# Designing a minibinder against a YhcG N-terminal domain-containing protein

The target is a bacterial YhcG N-terminal domain-containing protein.

Target sequence: MITLEKNSYYSFLKEIKEKIHQAQYAAMRQLNTSLINLYWEIGKSIVEKQKQYGWGKSVVETLSKDLQNEFPGVQGYSARNLWYMRNFFDQYSGNSKLQPLVAEISWSHNMVIMEKCKDDLEREFYIQMAKKYGWTNSLTPILF

Starting minibinder: SLLERAPTFAADFLEDYEDGDLLDALFDDDDDDDDDDDEDDYFARIALRELAEIAEIALDIFGNQ

Predicted complex (target, then binder):
């Protein structure tokens, strides 16, 4: 009696655990997509303002300091990372095939792929594989 | 095609990874002046290792000699 009910309970528990994991994963993926979209828009704005106003490299340093002061305790606004955001927009703005794909992987993977890969076919290969690898290794947070 | 080029991408990635050149390109030399960069470097190293594992798997699957 208890053993048969335990089998039914374990099936129920598995179902509930799967629902929890799916909800957590969906929330993390949405957060990642929002973060990538933010970094895209920051990079876009930097490129556009540099062209419009002739701003040099010092604007990125100033922006970094001001953002860190305005958003204390929030990571991601180092001058180096702002330059990566600028390069991210510059790299992918002309490629409508890759733009939706880059929002499906973490910023860290995007940084490595930007620096390592020399053409868009190679980038596509690693983006697709990084997405697939993240699905099979649930211990690695998508956001990282 | 993507599948035809995959063994070449994987081999090139692993050569650069084993040489350490990817780490030098990703991290500014002597750039230790920001704590945010230290955490970003940590996660970039994890991503780099994961991409290297992907390259190893691709080489095994596609059998490029």
């Amino acid at each position: 009696m208890i053993t048969l009910e335990k089998n039914s309970y374990y099936s129920f528990l598995k179902e509930i655990k799967e629902k929890i994991h799916q909800a957590q994963y969906a929330a993390m993926r949405q957060l990642n997509t929002s973060l990538i979209n933010l970094y895209w828009e920051i990079g876009k704005s930097i490129v556009e303002k540099q062209k419009q106003y002739g701003w040099g490299k010092s604007v990125v340093e100033t922006l970094s300091k001001d953002l860190q002061n305005e958003f204390p305790g929030v990571q991601g606004y180092s001058a180096r990372n702002l330059w990566y955001m600028r390069n991210f927009f510059d790299q992918y703005s002309g490629n409508s095939k890759l733009q939706p794909l880059v929002a499906e992987i973490s910023w860290s993977h995007n940084m490595v792929i930007m620096e390592k890969c020399k053409d868009d076919l190679e980038r596509e290969f690693y983006i697709q594989m990084a997405k697939k690898y993240g699905w099979t290794n649930s211990l690695t947070p998508i956001l990282f | 095609s993507l599948l035809e080029r995959a063994p070449t991408f994987a081999a090139d990635f692993l050569e650069d990874y084993e040489d350490g050149d990817l780490l030098d390109a990703l991290f500014d030399d002597d750039d230790d002046d920001d704590d945010d960069d230290d955490e970003d470097d940590y996660f970039a190293r994890i991503a780099l290792r994961e991409l290297a594992e992907i390259a190893e798997i691709a080489l095994d699957i596609f059998g490029n000699q």

All structures and effects on binding described here are computed predictions, not measurements.

## Round 1

What does E39D/G63E, in the binder's third helix, do to the starting design?

The pair is predicted to be neutral, so the start remains the reference, the best design so far. E39 hydrogen-bonds to target Q75, which the shorter aspartate hardly reaches, suggesting that this bond contributes little. Position 63 makes no lasting contact either way.

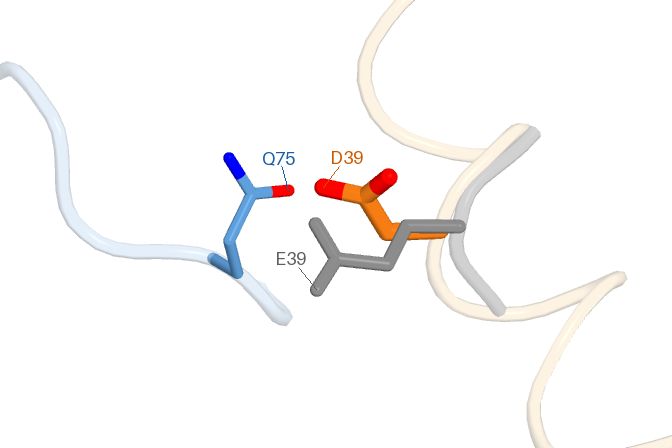
E39D beside target Q75, with the old side chain gray, the new one orange and target residues blue. The close-ups each come from a single predicted structure, whose polar contacts are dashed; the text goes by what most predictions agree on, which may be fewer bonds.

## Round 2

How does L22I/A44I compare with the reference?

Predicted binding is much stronger, and this becomes the reference. Position 22 lies against target K116 before and after. A44 only grazes the target, whereas I44 rests on M111, as binder L26 now does too. Fuller hydrophobic packing around that methionine may explain the gain, though neither edit is tested alone.

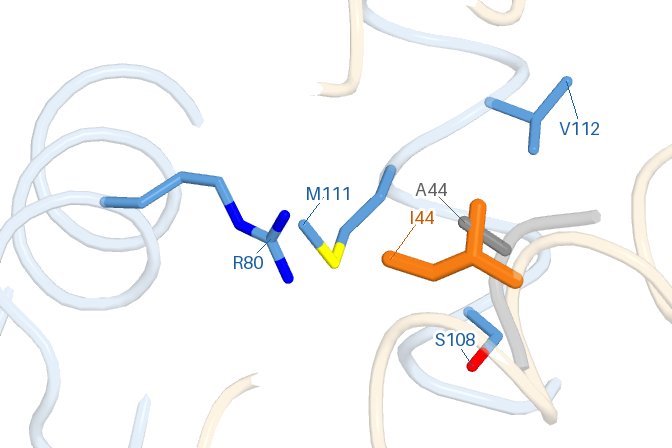
A44I with target R80, S108, M111 and V112.

## Round 3

What follows from L26Y/D36V, in the second helix and the loop after it?

The calculation disfavors the pair, and it is dropped. L26 sits against target M111, V112 and E115; tyrosine instead lies on R80 and Y84, hydrogen-bonding to R80. V36 gives up the aspartate's contacts with Q75 and the G76 backbone. The new contacts probably do not repay leaving the hydrophobic patch.

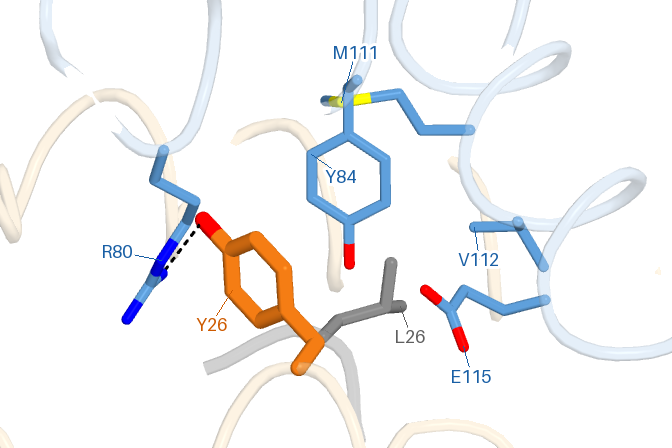
L26Y with target R80, Y84, M111, V112 and E115.

## Round 4

What is the effect of D36V/D37Y/E50Y?

It is predicted to be severely damaging, and the reference stays. In the reference, D36 touches target Q75, D37 bonds to S78 and forms a salt bridge with R80, and E50 hydrogen-bonds to H109. Removing these acids may cost too much polar pairing, but the variant has no reliable placement to confirm this.

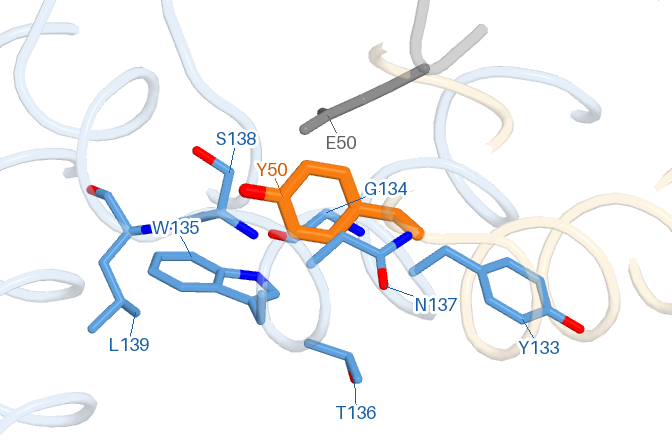
E50Y overlaid on the earlier pose, near target Y133 through L139.

## Round 5

Does F27N/A55K change the prediction?

Hardly: the pair is predicted to be tolerated and is not kept. Position 27 only skims target R80, and position 55 target Y126, before and after. Binder D16 loses its salt bridge to K116, while the first helix picks up other contacts that may compensate.

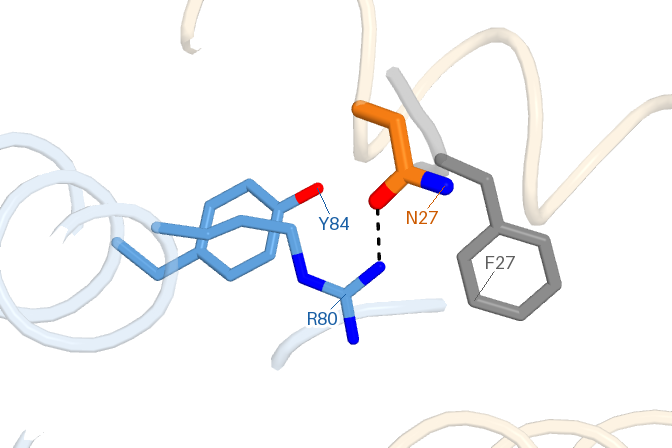
F27N near target R80 and Y84, with the old binder overlaid on the new pose.

## Round 6

How does the binder fare with A6V/L26G?

Predicted binding is weaker, so both edits are discarded. V6 reaches target F125 better than alanine does, but glycine removes the side chain covering M111, V112 and E115. Binder L23 takes over part of that surface. As in round 3, losing L26 is the likely cost, and glycine may also loosen the helix.

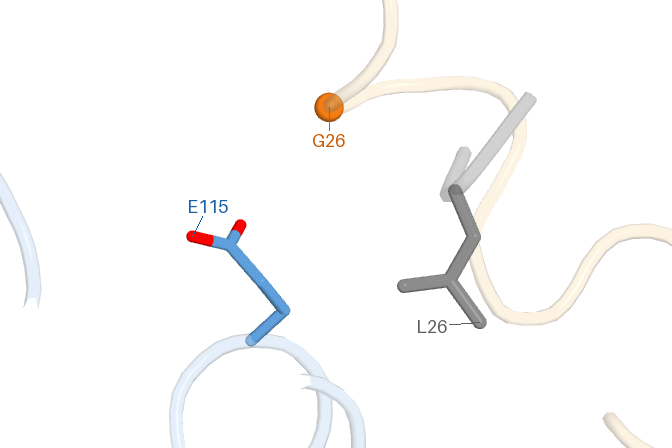
L26G near target E115, with the old binder overlaid on the new pose.

## Round 7

What happens with D36S/F43N?

The predicted effect is negligible, and the reference stands. S36 lets go of target Q75 and G76, and N43 leaves the phenylalanine's place against T140, P141 and F144. Neither original side chain seems essential, which points suspicion in rounds 3 and 4 toward the edits accompanying D36V.

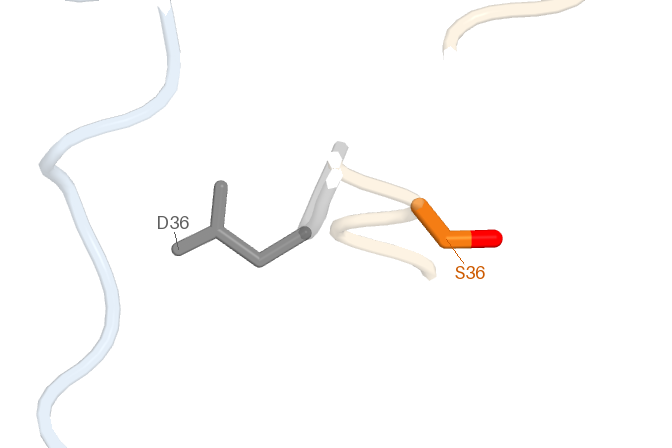
D36S, with the old binder overlaid on the new pose and no target residue close enough to draw.

## Round 8

What does the calculation make of F13N/A25S, in the first and second helices?

It strongly disfavors the pair, which is set aside. In the reference, F13 lies against target V112, K116 and Y126, and A25 against E115. The variant cannot be placed with confidence. Trading a well-packed aromatic ring for a small polar amide seems the likelier cause, although A25S may contribute.

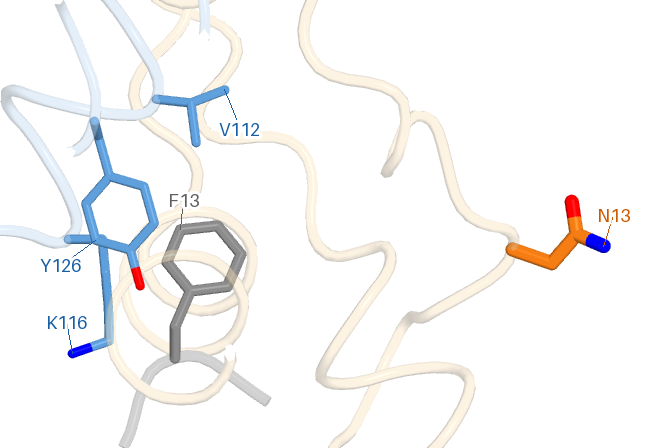
F13N overlaid on the earlier pose, with target V112, K116 and Y126.

## Round 9

Where does A6L/F43E leave the design?

These edits are predicted to be neutral and are not carried forward. L6 gains packing against target F125, while E43 abandons T140, P141 and F144 and just brushes S108. A gain and a loss could cancel, but round 7 also suggests that F43 is dispensable.

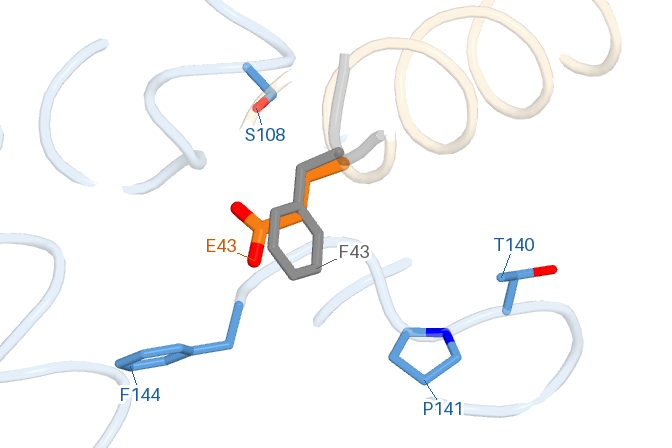
F43E with target S108, T140, P141 and F144.

## Round 10

What comes of F9Y/D16R, both in the first helix?

The predicted effect is strongly negative, so the reference holds. Y9 keeps most of the phenylalanine's contacts, including target L121, E122 and F125. R16 replaces the salt bridge to K116 with one to E122 and a bond to the K116 backbone, while binder F13 loses V112 and K116. Placing a positive charge by the lysine plausibly unsettles this region.

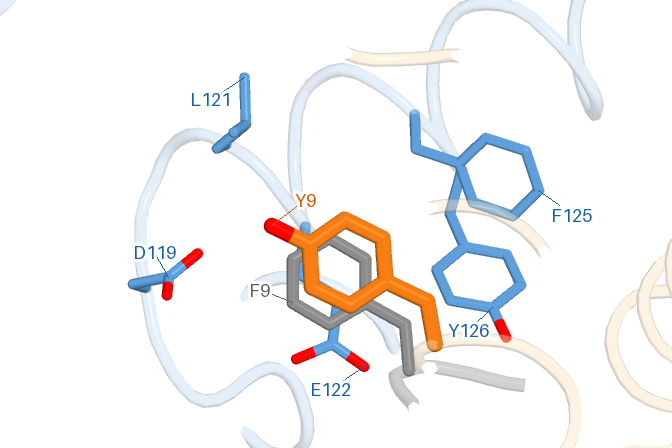
F9Y with target D119, L121, E122, F125 and Y126.

## Round 11

How does D16V/F43Y compare?

Predicted binding is much weaker, and the pair is dropped. Valine cannot pair with target K116, and Y43 makes only glancing contact with S108. Binder F13 also loses K116, and L26 loses M111 and V112. Since other replacements of F43 are tolerated, D16V is the stronger suspect, perhaps through this disturbed packing as well as the missing charge.

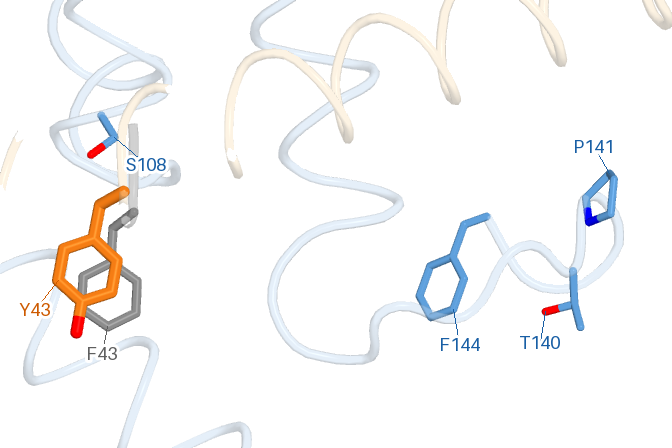
F43Y with target S108, T140, P141 and F144.

## Round 12

What does F9W/F27M/D40E do, with an edit in each helix?

The calculation favors it, making it the reference. W9 retains packing on target L121, E122 and F125, and position 27 remains peripheral. D40 scarcely meets the target, but the longer E40 hydrogen-bonds to S78, forms a salt bridge with R80 and touches N81. That extra reach is a plausible source of the gain, though it is not isolated.

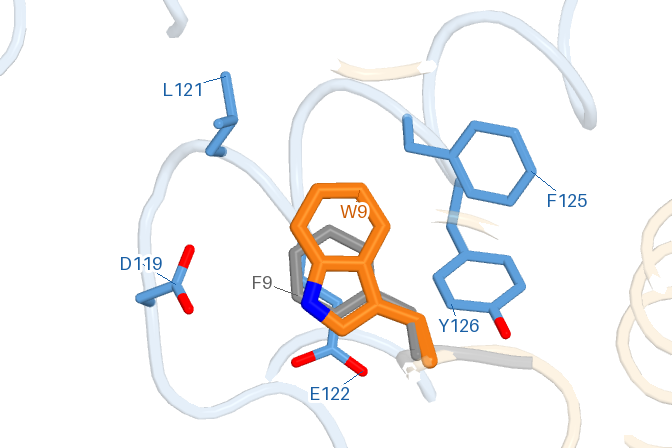
F9W with target D119, L121, E122, F125 and Y126.

## Round 13

What is the result of F43L/A58I, both in the third helix?

The pair is predicted to be highly deleterious and is discarded. In the current reference, F43 has little contact with the target, while A58 sits against F125. A bulky, branched isoleucine may not fit there, but without a dependable model of the complex this remains a guess.

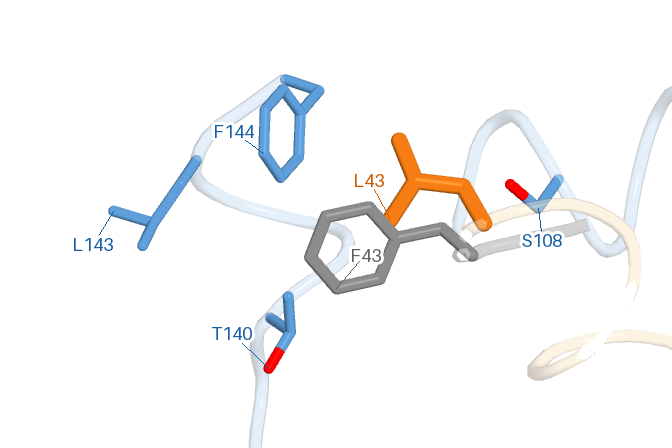
F43L with target S108, T140, L143 and F144.

## Round 14

How does L2M/E39F affect the design?

It is predicted to be advantageous and becomes the reference. L2 contacts target L121, and the flexible methionine extends to E124 and F125 as well. E39 by now only grazes Q75, whereas F39 rests on Q75 and F144. Binder D34 also gains hydrogen bonds. Broader nonpolar coverage at either edited site could account for the result.

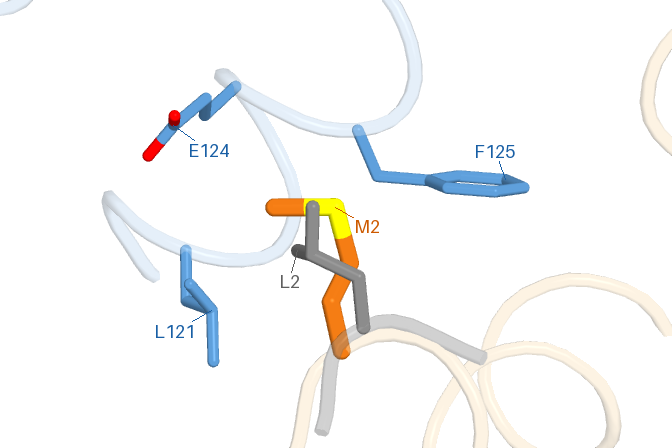
L2M with target L121, E124 and F125.

## Round 15

What about D30R/L51F, in the loop and third helix?

The predicted effect is negative, and the reference is retained. Position 30 stays clear of the target. F51 keeps the leucine's contacts with target H109, V112, I113 and Y126 and adds A130, but binder L26 loses V112. The ring may crowd a site suited to leucine, though the contacts alone do not settle this.

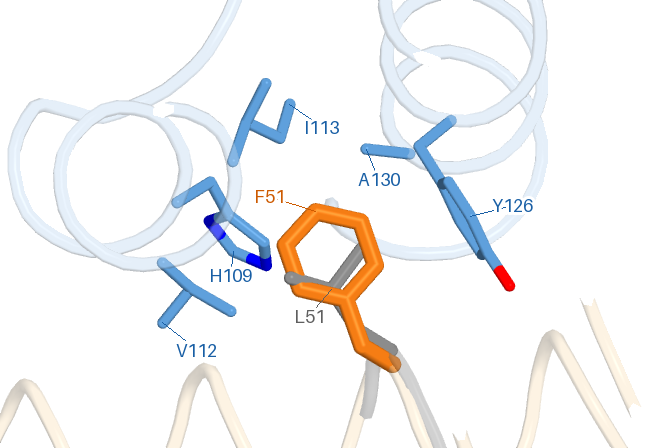
L51F with target H109, V112, I113, Y126 and A130.

## Round 16

How does F39W/L51K turn out?

It is heavily disfavored by the calculation and is not kept. The reference has F39 on target Q75 and F144, and L51 among H109, V112, I113 and Y126. No trustworthy arrangement emerges for the variant. Burying a lysine's charge in that largely nonpolar site is probably costly, while the tryptophan's share is unknown.

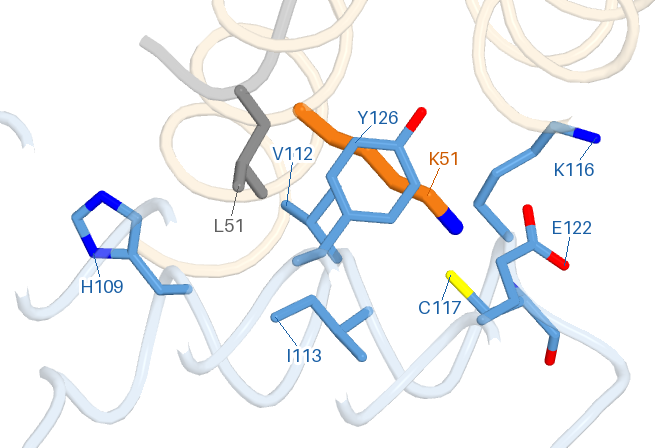
L51K overlaid on the earlier pose, with target residues including H109, V112, I113 and Y126.

## Round 17

What does A6V/A55S do to the reference?

Predicted binding is stronger, and both edits are kept. Position 6 lies against target F125 before and after. A55 hardly reaches Y126, but serine's hydroxyl can hydrogen-bond to it, and S55 makes that bond. Binder E50 and E53 also engage Y133, while some loop hydrogen bonds disappear. Better contact with these tyrosines may explain the gain, though A6V could share the credit.

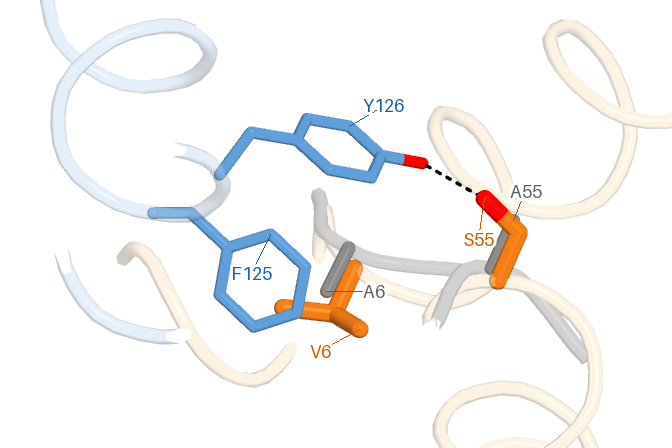
A6V/A55S with target F125 and Y126.

## What this target wants from a binder

The best design carries L2M/A6V/F9W/L22I/F27M/E39F/D40E/A44I/A55S. It is confidently modelled, with predicted binding much stronger than the start's.

Final minibinder: SMLERVPTWAADFLEDYEDGDILDALMDDDDDDDDDDDFEDYFIRIALRELAEISEIALDIFGNQ

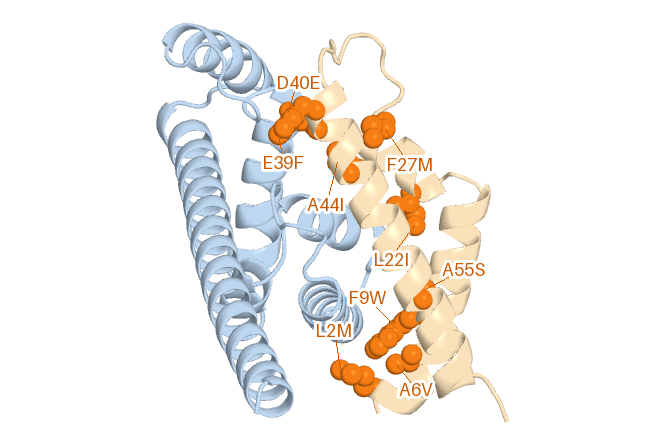
The final complex, with the target pale blue, the binder pale orange and side chains that differ from the start as orange spheres.

Because the edits come in groups, individual roles are inferred. The predictions favor a hydrophobic center, with binder F13, L26, I44 and L51 covering target M111, V112 and their neighbors. Binder M2, V6 and an aromatic residue at position 9 extend this across target L121 and F125, while F39 meets F144.

Around that center, the predictions favor matched polar groups: binder D16 by target K116, acids at 37, 40 and 41 by R80, glutamates at 50 and 53 by H109 and Y133, and a small hydroxyl side chain at 55 by Y126. Binder positions 27, 36 and 63 appear permissive, and 43 accepts at least some polar residues.

The changes to avoid, judging from the disfavored variants, are a small polar residue at binder position 13, arginine or valine at 16, glycine or tyrosine at 26, a charge or ring at 51, and added bulk at 58.